# Mutating a nanobody against a Roadblock/LAMTOR2 domain protein

The target is a Roadblock/LAMTOR2 domain-containing protein from Polyporaceae.

Target sequence: MLNLANLRTLLSRVLDPPTLHTVALFTPEGELVCCVSEPDKPKDLVRVIVGLSTEIWQETREQGAGRVDSQLGRLLVLPVEGQKKYDDDDPVFLLTLNSETSVPWDELEIKGRKLAEYLEKPAAQLTATSPTLTPPNCTPRGDRGAR

Starting nanobody, numbered sequentially along the chain: EVQLVESGGGLVQPGGSLRLSCAASGRTSGIRGQAWFRQAPGQEREFVAGIRMLFGVILYADSVRGRFTNSRDNSKNTLYLQMNSLRAEDTAVYYCAARNLFRLLGMKRPEGYAYWGQGTLVTVSS

Co-folded model of the target and the binder:
């Protein structure tokens, strides 16, 4: 089970104030799961970043990551996958790091991908408890003929 | 209506640099996104870099990230593409394009753009 306090601690470890100042974990549909932001940032910054990040992901998903510079600074949008490697399933979560543009892409990607990889095990546990998701190679035995 | 004019193409050696410009004129207040595309002989037009005016969001194709820098001078209505560390595979006609849509969706597709320049040739060769 995901523990929110543990998630906040894990997300906090990638921050590098003042330049790498915000990290958010959310669903591809834009539902915030957890975030950490430096205290001097506007309270609504995370909601703006989540909304923008879902747009970025939709345009860049074939590349496996979103990488943009903007008026909000630099945004790296990464998928957090479950243990499914069967192709084109949506990721369980998206992870966004927001920094100043002075943070090199190499540094941002190392930190972001390391965090995303660390989160894959908890994300897979959440997917395993989801009541509706079935793999393509499984037929519903218990509800055959149900509508 | 919007007119786009590219300039700055030329012949350059591998590892060299060029800076392309795209000057916009006409009803430029309706421009909400711009992009660079390129086309090599026998190839489809390929997205290179784009900017959405809302939040100033800049996107790059993976093949050029880190080597090319897309920027815009709003006072001159001019889009720039600084191309560094050029390679033979960067050889193409480069086109500037503009759209009236704020959406990010479709920014990497030629079909998402209403206005196009005539192109400027970039040749990277020894």
């Amino acid at each position: 089970m995901l523990n929110l306090a543990n998630l906040r601690t894990l997300l906090s470890r990638v921050l590098d104030p003042p330049t790498l100042h915000t990290v958010a974990l959310f669903t591809p549909e834009g539902e915030l799961v957890c975030c950490v932001s430096e205290p001097d940032k506007p309270k609504d910054l995370v909601r703006v970043i989540v909304g923008l990040s879902t747009e970025i992901w939709q345009e860049t998903r074939e590349q496996g990551a979103g990488r943009v510079d903007s008026q909000l600074g630099r945004l790296l949008v990464l998928p957090v996958e479950g243990q499914k490697k069967y192709d084109d399933d949506d990721p369980v979560f998206l992870l966004t790091l927001n920094s100043e543009t002075s943070v090199p892409w190499d540094e941002l990607e190392i930190k972001g991908r390391k965090l995303a990889e660390y989160l894959e095990k908890p994300a897979a546990q959440l997917t395993a408890t989801s009541p509706t998701l079935t793999p393509p190679n499984c037929t519903p035995r218990g509800d055959r003929g149900a509508r | 209506e919007v007119q786009l004019v590219e300039s700055g193409g030329g012949l350059v050696q591998p590892g060299g640099s060029l800076r392309l410009s795209c000057a916009a004129s006409g009803r430029t207040s309706g421009i909400r996104g711009q992009a660079w595309f390129r086309q090599a002989p026998g190839q489809e037009r390929e997205f290179v870099a784009g900017i959405r005016m809302l939040f100033g969001v800049i996107l790059y194709a993976d093949s050029v990230r880190g080597r090319f820098t897309n920027s815009r001078d709003n006072s001159k209505n001019t889009l720039y593409l600084q191309m560094n560390s050029l390679r033979a595979e960067d050889t193409a006609v480069y086109y500037c394009a503009a759209r009236n849509l704020f959406r990010l969706l479709g920014m990497k597709r030629p079909e998402g753009y209403a206005y196009w320049g005539q192109g400027t040739l970039v040749t990277v060769s020894s």

All structures and binding effects here are computed predictions, and none is an experimental finding.

## Proline in place of Leu105

The binder's Leu105, in CDR3, only grazes the target's Glu59. What does proline do here?

Prediction: The mutation greatly destabilizes the complex, and no reliable pose emerges. Proline restricts the backbone and lacks an amide hydrogen, so it may disturb the loop even where the side chain contributes little.

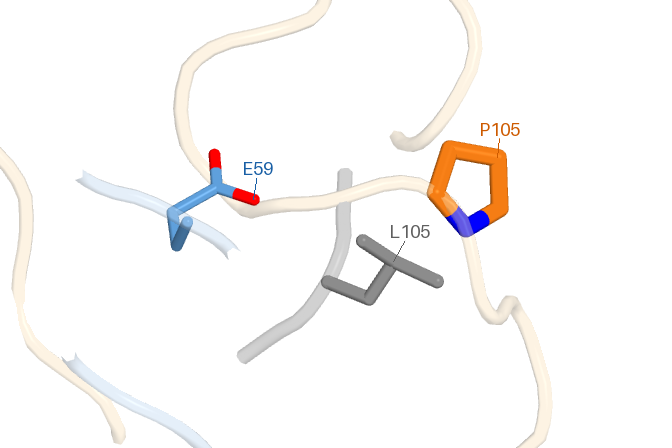
Proline in place of Leu105, overlaid on the earlier pose near target Glu59, with the old side chain gray, the new one orange and target residues blue. Each close-up shows one of several predicted models, with close polar atoms joined by dashes; the description keeps to bonds found in a majority of the models.

## Glycine in place of Leu104, methionine in place of Leu105

The binder's Leu104 rests against the target's helical Glu55 and Ile56, while Leu105 brushes target Glu59. How does a candidate with glycine and methionine at these positions fare?

Prediction: The complex is strongly destabilized, so the starting design remains the running best. The pose is too uncertain to assign contacts. Glycine removes a packing side chain and loosens the backbone, a plausible cause, but methionine may share the blame.

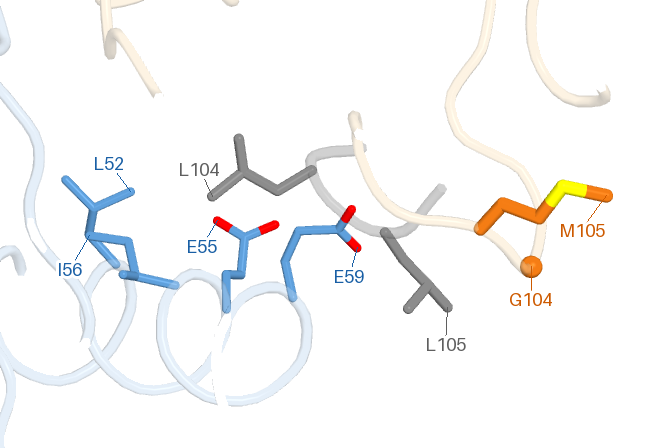
Glycine in place of Leu104 and methionine in place of Leu105, overlaid on the earlier pose with target Leu52, Glu55, Ile56 and Glu59.

## Leucine in place of Phe55, aspartate in place of Gly56

In CDR2, the binder's Phe55 lies against target Val48 and Leu72 and forms a backbone hydrogen bond with target Gln71. Binder Gly56 hardly meets the target's Asp69, Ser70 and Gln71. What follows from leucine and aspartate here?

Prediction: Together they greatly stabilize the complex, and this candidate becomes the running best. Leu55 keeps the backbone bond but gives up the ring's packing, while Asp56 hydrogen-bonds to Gln71 and packs against it. Elsewhere, binder Arg65 reaches target Trp105, and binder Lys108 loses a salt bridge to target Glu62. The pair may fit the target's loop better, though neither mutation can be credited alone.

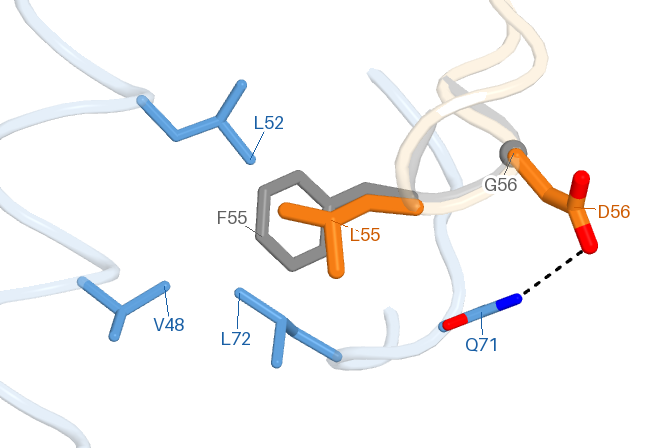
Leucine in place of Phe55 and aspartate in place of Gly56, with target Val48, Leu52, Gln71 and Leu72.

## Isoleucine in place of Leu104

The binder's Leu104 packs against target Glu55 and Ile56. Does it matter if isoleucine moves the side chain's branch closer to the backbone?

Prediction: This stabilizes the complex, and Ile104 joins the running best. It keeps both contacts and adds target Glu59, while binder Leu105 settles against target Gln58. The new shape may seat CDR3 more snugly on the helix.

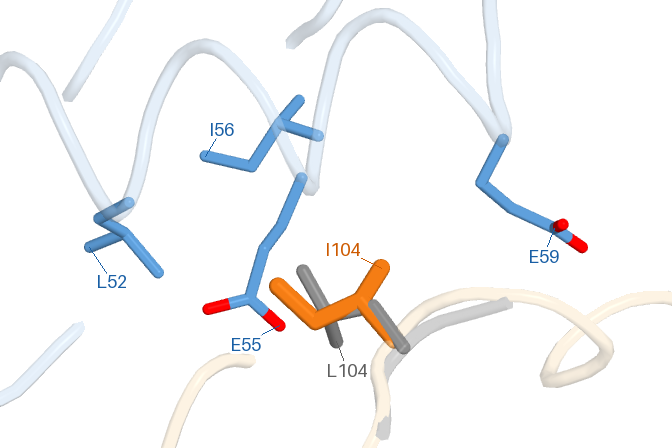
Isoleucine in place of Leu104, with target Leu52, Glu55, Ile56 and Glu59.

## Valine in place of Ile104, asparagine in place of Arg109

Binder Ile104 touches target Glu55, Ile56 and Glu59, and binder Arg109, also in CDR3, forms a salt bridge with target Glu62. What happens with the shorter valine and the neutral asparagine?

Prediction: The pair destabilizes the complex severely and is dropped. Val104 keeps the same packing partners and adds a backbone hydrogen bond to Glu55, but Asn109 finds no lasting contact. The pose shifts, and binder Lys108 loses its hydrogen bond to target Gln63. The missing salt bridge, the smaller side chain at 104, or both could be responsible.

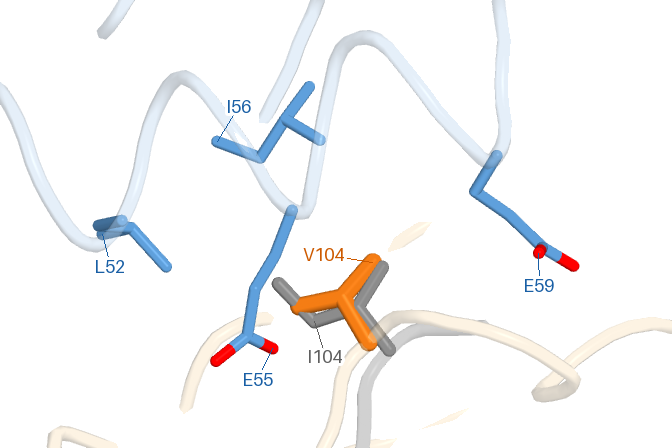
Valine in place of Ile104, with target Leu52, Glu55, Ile56 and Glu59.

## Proline in place of Leu105, beside Ile104

In the running best, binder Leu105 leans on target Gln58. How does proline behave in this setting?

Prediction: The complex is destabilized, and leucine stays. Pro105 packs against target Glu55 and Gln58, and binder Ile104 gains a backbone hydrogen bond to Glu55. The added contacts do not explain the result, but backbone strain would fit both proline candidates.

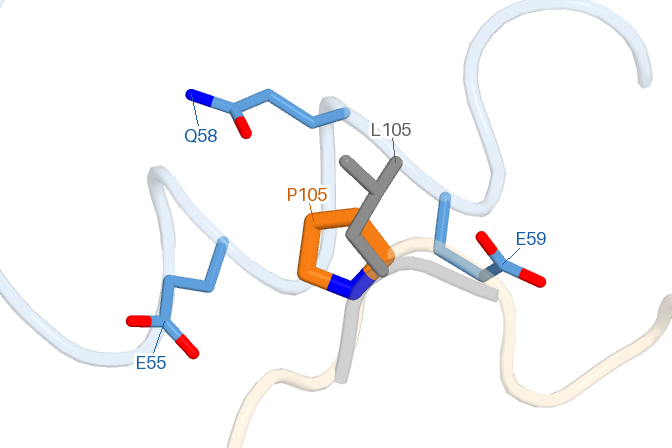
Proline in place of Leu105, with target Glu55, Gln58 and Glu59.

## Glutamine in place of Lys108

The binder's Lys108, in CDR3, packs on target Glu59, bonds to it through the backbone, and hydrogen-bonds to target Gln63. What does neutral glutamine do beside this acidic residue?

Prediction: Glutamine stabilizes the complex and is carried forward. It preserves those contacts and adds hydrogen bonds to both the side chain and the backbone of Glu59. Its amide can donate and accept hydrogen bonds, which probably suits this spot better than a charge that no longer has a salt-bridge partner.

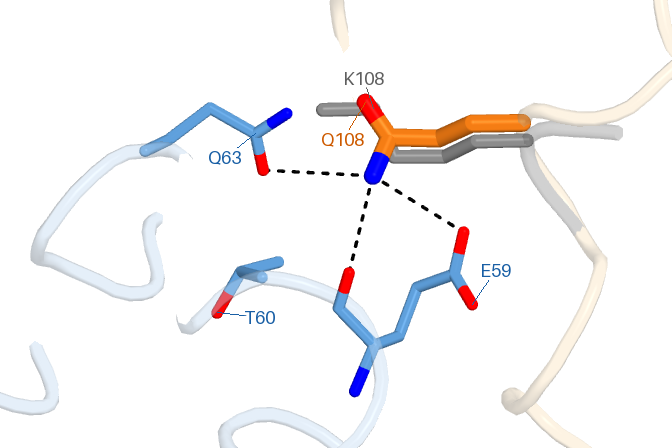
Glutamine in place of Lys108, with target Glu59, Thr60 and Gln63.

## Leucine in place of Ile104

Binder Ile104 still sits against target Glu55, Ile56 and Glu59. What comes of restoring leucine now?

Prediction: Stability is essentially unchanged, and the running best keeps isoleucine. Leu104 holds Glu55 and Ile56 but misses Glu59. Isoleucine's earlier advantage may therefore be modest, or depend on its neighbours.

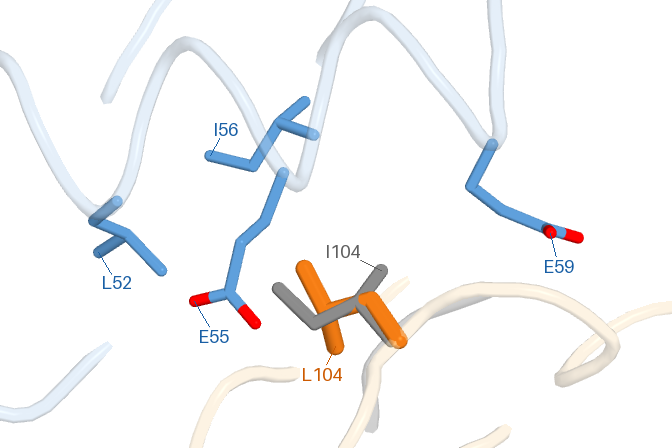
Leucine in place of Ile104, with target Leu52, Glu55, Ile56 and Glu59.

## Asparagine in place of Asp56

The binder's Asp56 packs against target Gln71 and hydrogen-bonds to it. How does the similarly shaped but uncharged asparagine compare?

Prediction: The complex is about as stable as before, and aspartate stays. Asn56 only skims target Asp69, Ser70 and Gln71, which suggests that neither the charge nor that hydrogen bond is essential.

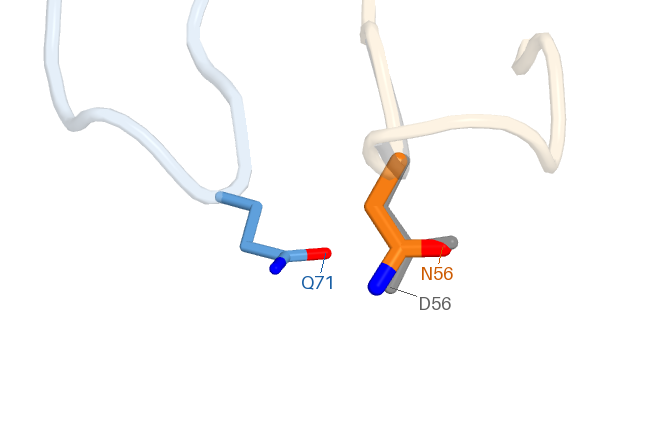
Asparagine in place of Asp56, with target Gln71.

## Arginine in place of Gln108

Binder Gln108 is hydrogen-bonded to target Glu59 and Gln63. What would arginine, longer and positively charged, make of these partners?

Prediction: Arginine destabilizes the complex and is set aside. It packs against both residues, but of the hydrogen bonds only the one from its own backbone to Glu59 survives. As with lysine, the side chain may be too long to match the amide's bonding geometry.

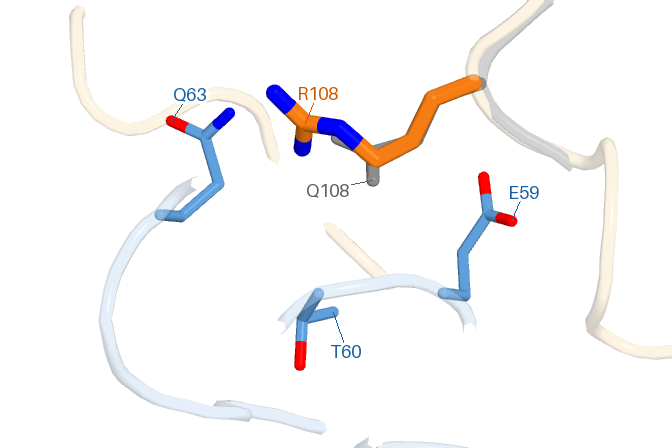
Arginine in place of Gln108, with target Glu59, Thr60 and Gln63.

## Lysine in place of Ile58

In CDR2, binder Ile58 pairs backbone to backbone with Asp69 on a target strand. What is the effect of lysine here?

Prediction: There is no appreciable change in stability, so isoleucine remains. Lys58 keeps the backbone bond without forming a salt bridge to Asp69, and binder Asp56 loses its hydrogen bond to target Gln71. A main-chain contact can plausibly tolerate quite different side chains.

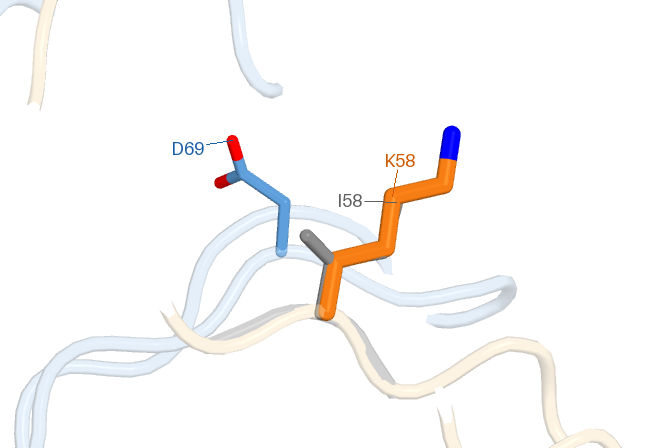
Lysine in place of Ile58, with target Asp69.

## Tryptophan in place of Arg52

The binder's Arg52, in CDR2, makes a salt bridge with target Glu55. How does a large aromatic ring do instead?

Prediction: The candidate forms a less stable complex and is not kept. Trp52 packs on target Leu52. Binder Arg103 takes over the salt bridge to Glu55 and hydrogen-bonds to target Gln58, while binder Ile104 adds a backbone bond to Glu55. These gains apparently fail to make up for the original charge pair, or for the cost of accommodating the ring.

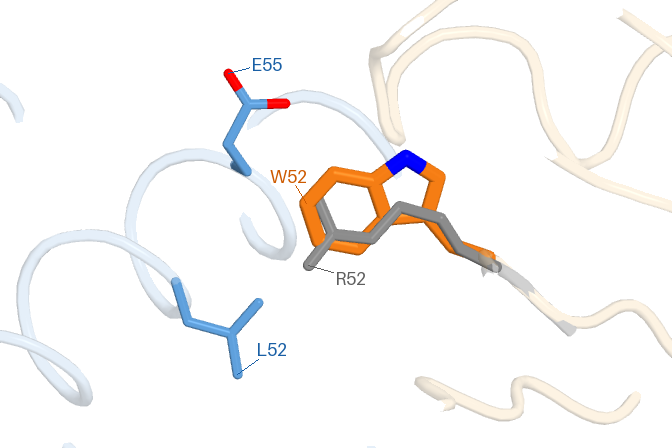
Tryptophan in place of Arg52, with target Leu52 and Glu55.

## Alanine in place of Ile58

Binder Ile58 meets target Asp69 through its backbone. What if its side chain shrinks to alanine's methyl group?

Prediction: The complex is sharply destabilized, and the mutation is discarded. The backbone bond persists, so the contacts offer no explanation. Isoleucine and lysine both have more nonpolar bulk, which may support the shape of CDR2 itself.

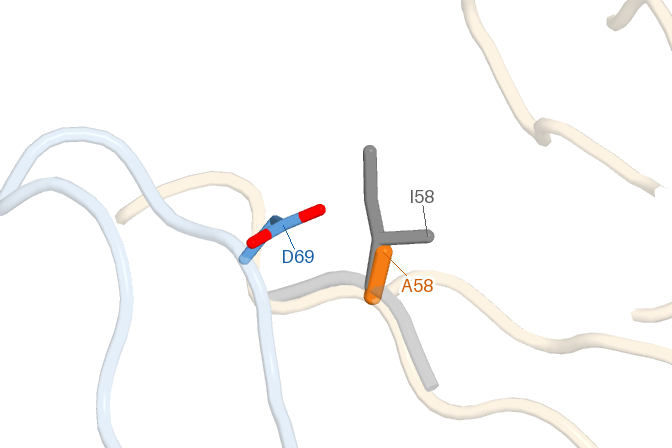
Alanine in place of Ile58, with target Asp69.

## Methionine in place of Leu59

The binder's Leu59, in CDR2, nestles between target Thr60 on a helix and Val68 on a strand. Does the more flexible methionine change anything?

Prediction: Stability holds roughly level, and leucine is retained. Met59 keeps both contacts and reaches target Glu59, while binder Gln108 loses its bond to that residue's backbone. The gain and loss may offset each other.

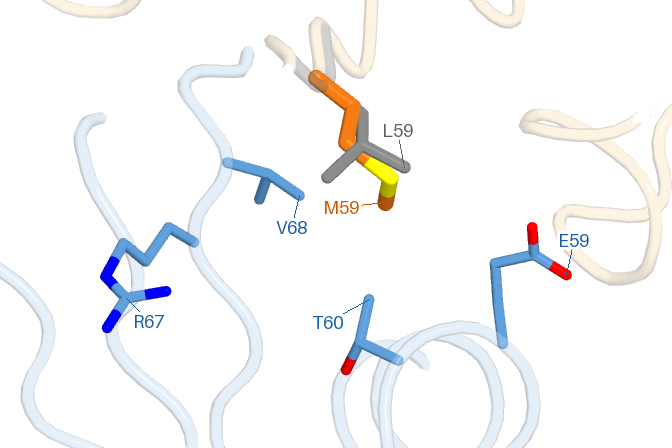
Methionine in place of Leu59, with target Glu59, Thr60, Arg67 and Val68.

## Isoleucine in place of Leu55

Binder Leu55 shares a backbone hydrogen bond with target Gln71. Where does a switch to isoleucine lead?

Prediction: A large destabilization follows, leaving the running best unchanged. Ile55 loses the backbone bond and scarcely reaches Gln71, and binder Asp56 loses its bond to Gln71 too. Branching next to the backbone may hinder a loop shape that both leucine and phenylalanine allow.

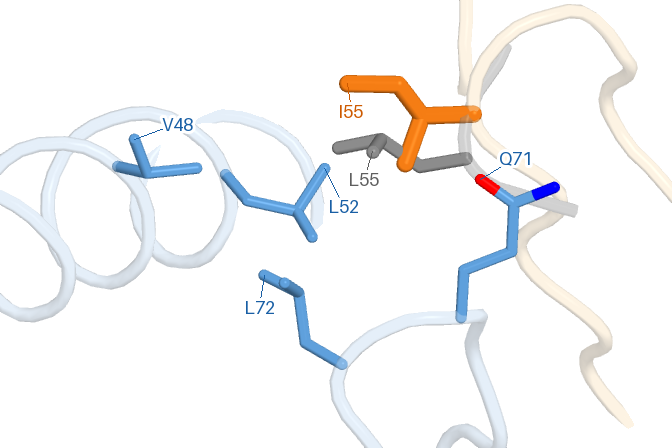
Isoleucine in place of Leu55, with target Val48, Leu52, Gln71 and Leu72.

## Lysine in place of Ile58, histidine in place of Gln108

Binder Ile58 pairs with the backbone of target Asp69, and binder Gln108 bonds to target Glu59 and Gln63. How do lysine and histidine fare together?

Prediction: They destabilize the complex, and neither is adopted. Lys58 keeps its backbone bond, and binder Asp56 again loses its bond to target Gln71. His108 still packs on and bonds to Glu59, but loses the bonds to that residue's backbone and to Gln63. Since lysine alone made little difference, histidine is the likelier cause, perhaps because its rigid ring cannot reach all of glutamine's partners.

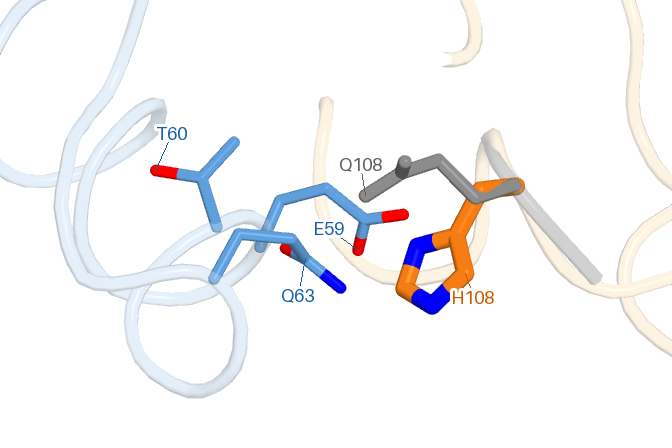
Histidine in place of Gln108, with target Glu59, Thr60 and Gln63.

## What this target asks of a binder

The best design overall has leucine in place of Phe55, aspartate in place of Gly56, isoleucine in place of Leu104 and glutamine in place of Lys108. It is predicted to form a much more stable complex than the starting nanobody, with a confidently modelled interface.

Final sequence: EVQLVESGGGLVQPGGSLRLSCAASGRTSGIRGQAWFRQAPGQEREFVAGIRMLLDVILYADSVRGRFTNSRDNSKNTLYLQMNSLRAEDTAVYYCAARNLFRILGMQRPEGYAYWGQGTLVTVSS

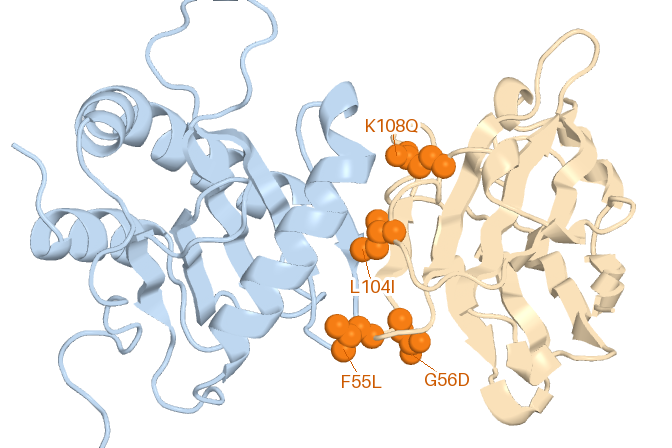
The final complex, with the target pale blue, the binder pale orange and the side chains that differ from the start shown as orange spheres.

Along the target's helix, the predictions favor arginine at binder position 52 to pair with target Glu55, isoleucine or leucine at 104 to cover target Glu55 and Ile56, and glutamine at 108 to bond with target Glu59 and Gln63. Keeping binder Arg109 looks prudent, though it was never changed alone.

At the target's strand and loop, they favor backbone pairing from binder positions 58 and 55 to target Asp69 and Gln71. That goes with a sizeable side chain at 58, leucine at 55, and aspartate or asparagine at 56. Leucine or methionine at binder position 59 suits target Thr60 and Val68.

The predictions argue against tryptophan at binder position 52, isoleucine at 55, alanine at 58, proline at 105, arginine or probably histidine at 108 and, less certainly, small residues at 104. Extra contacts alone do not ensure a predicted gain, and preserving the shape of both binder loops appears to matter as well.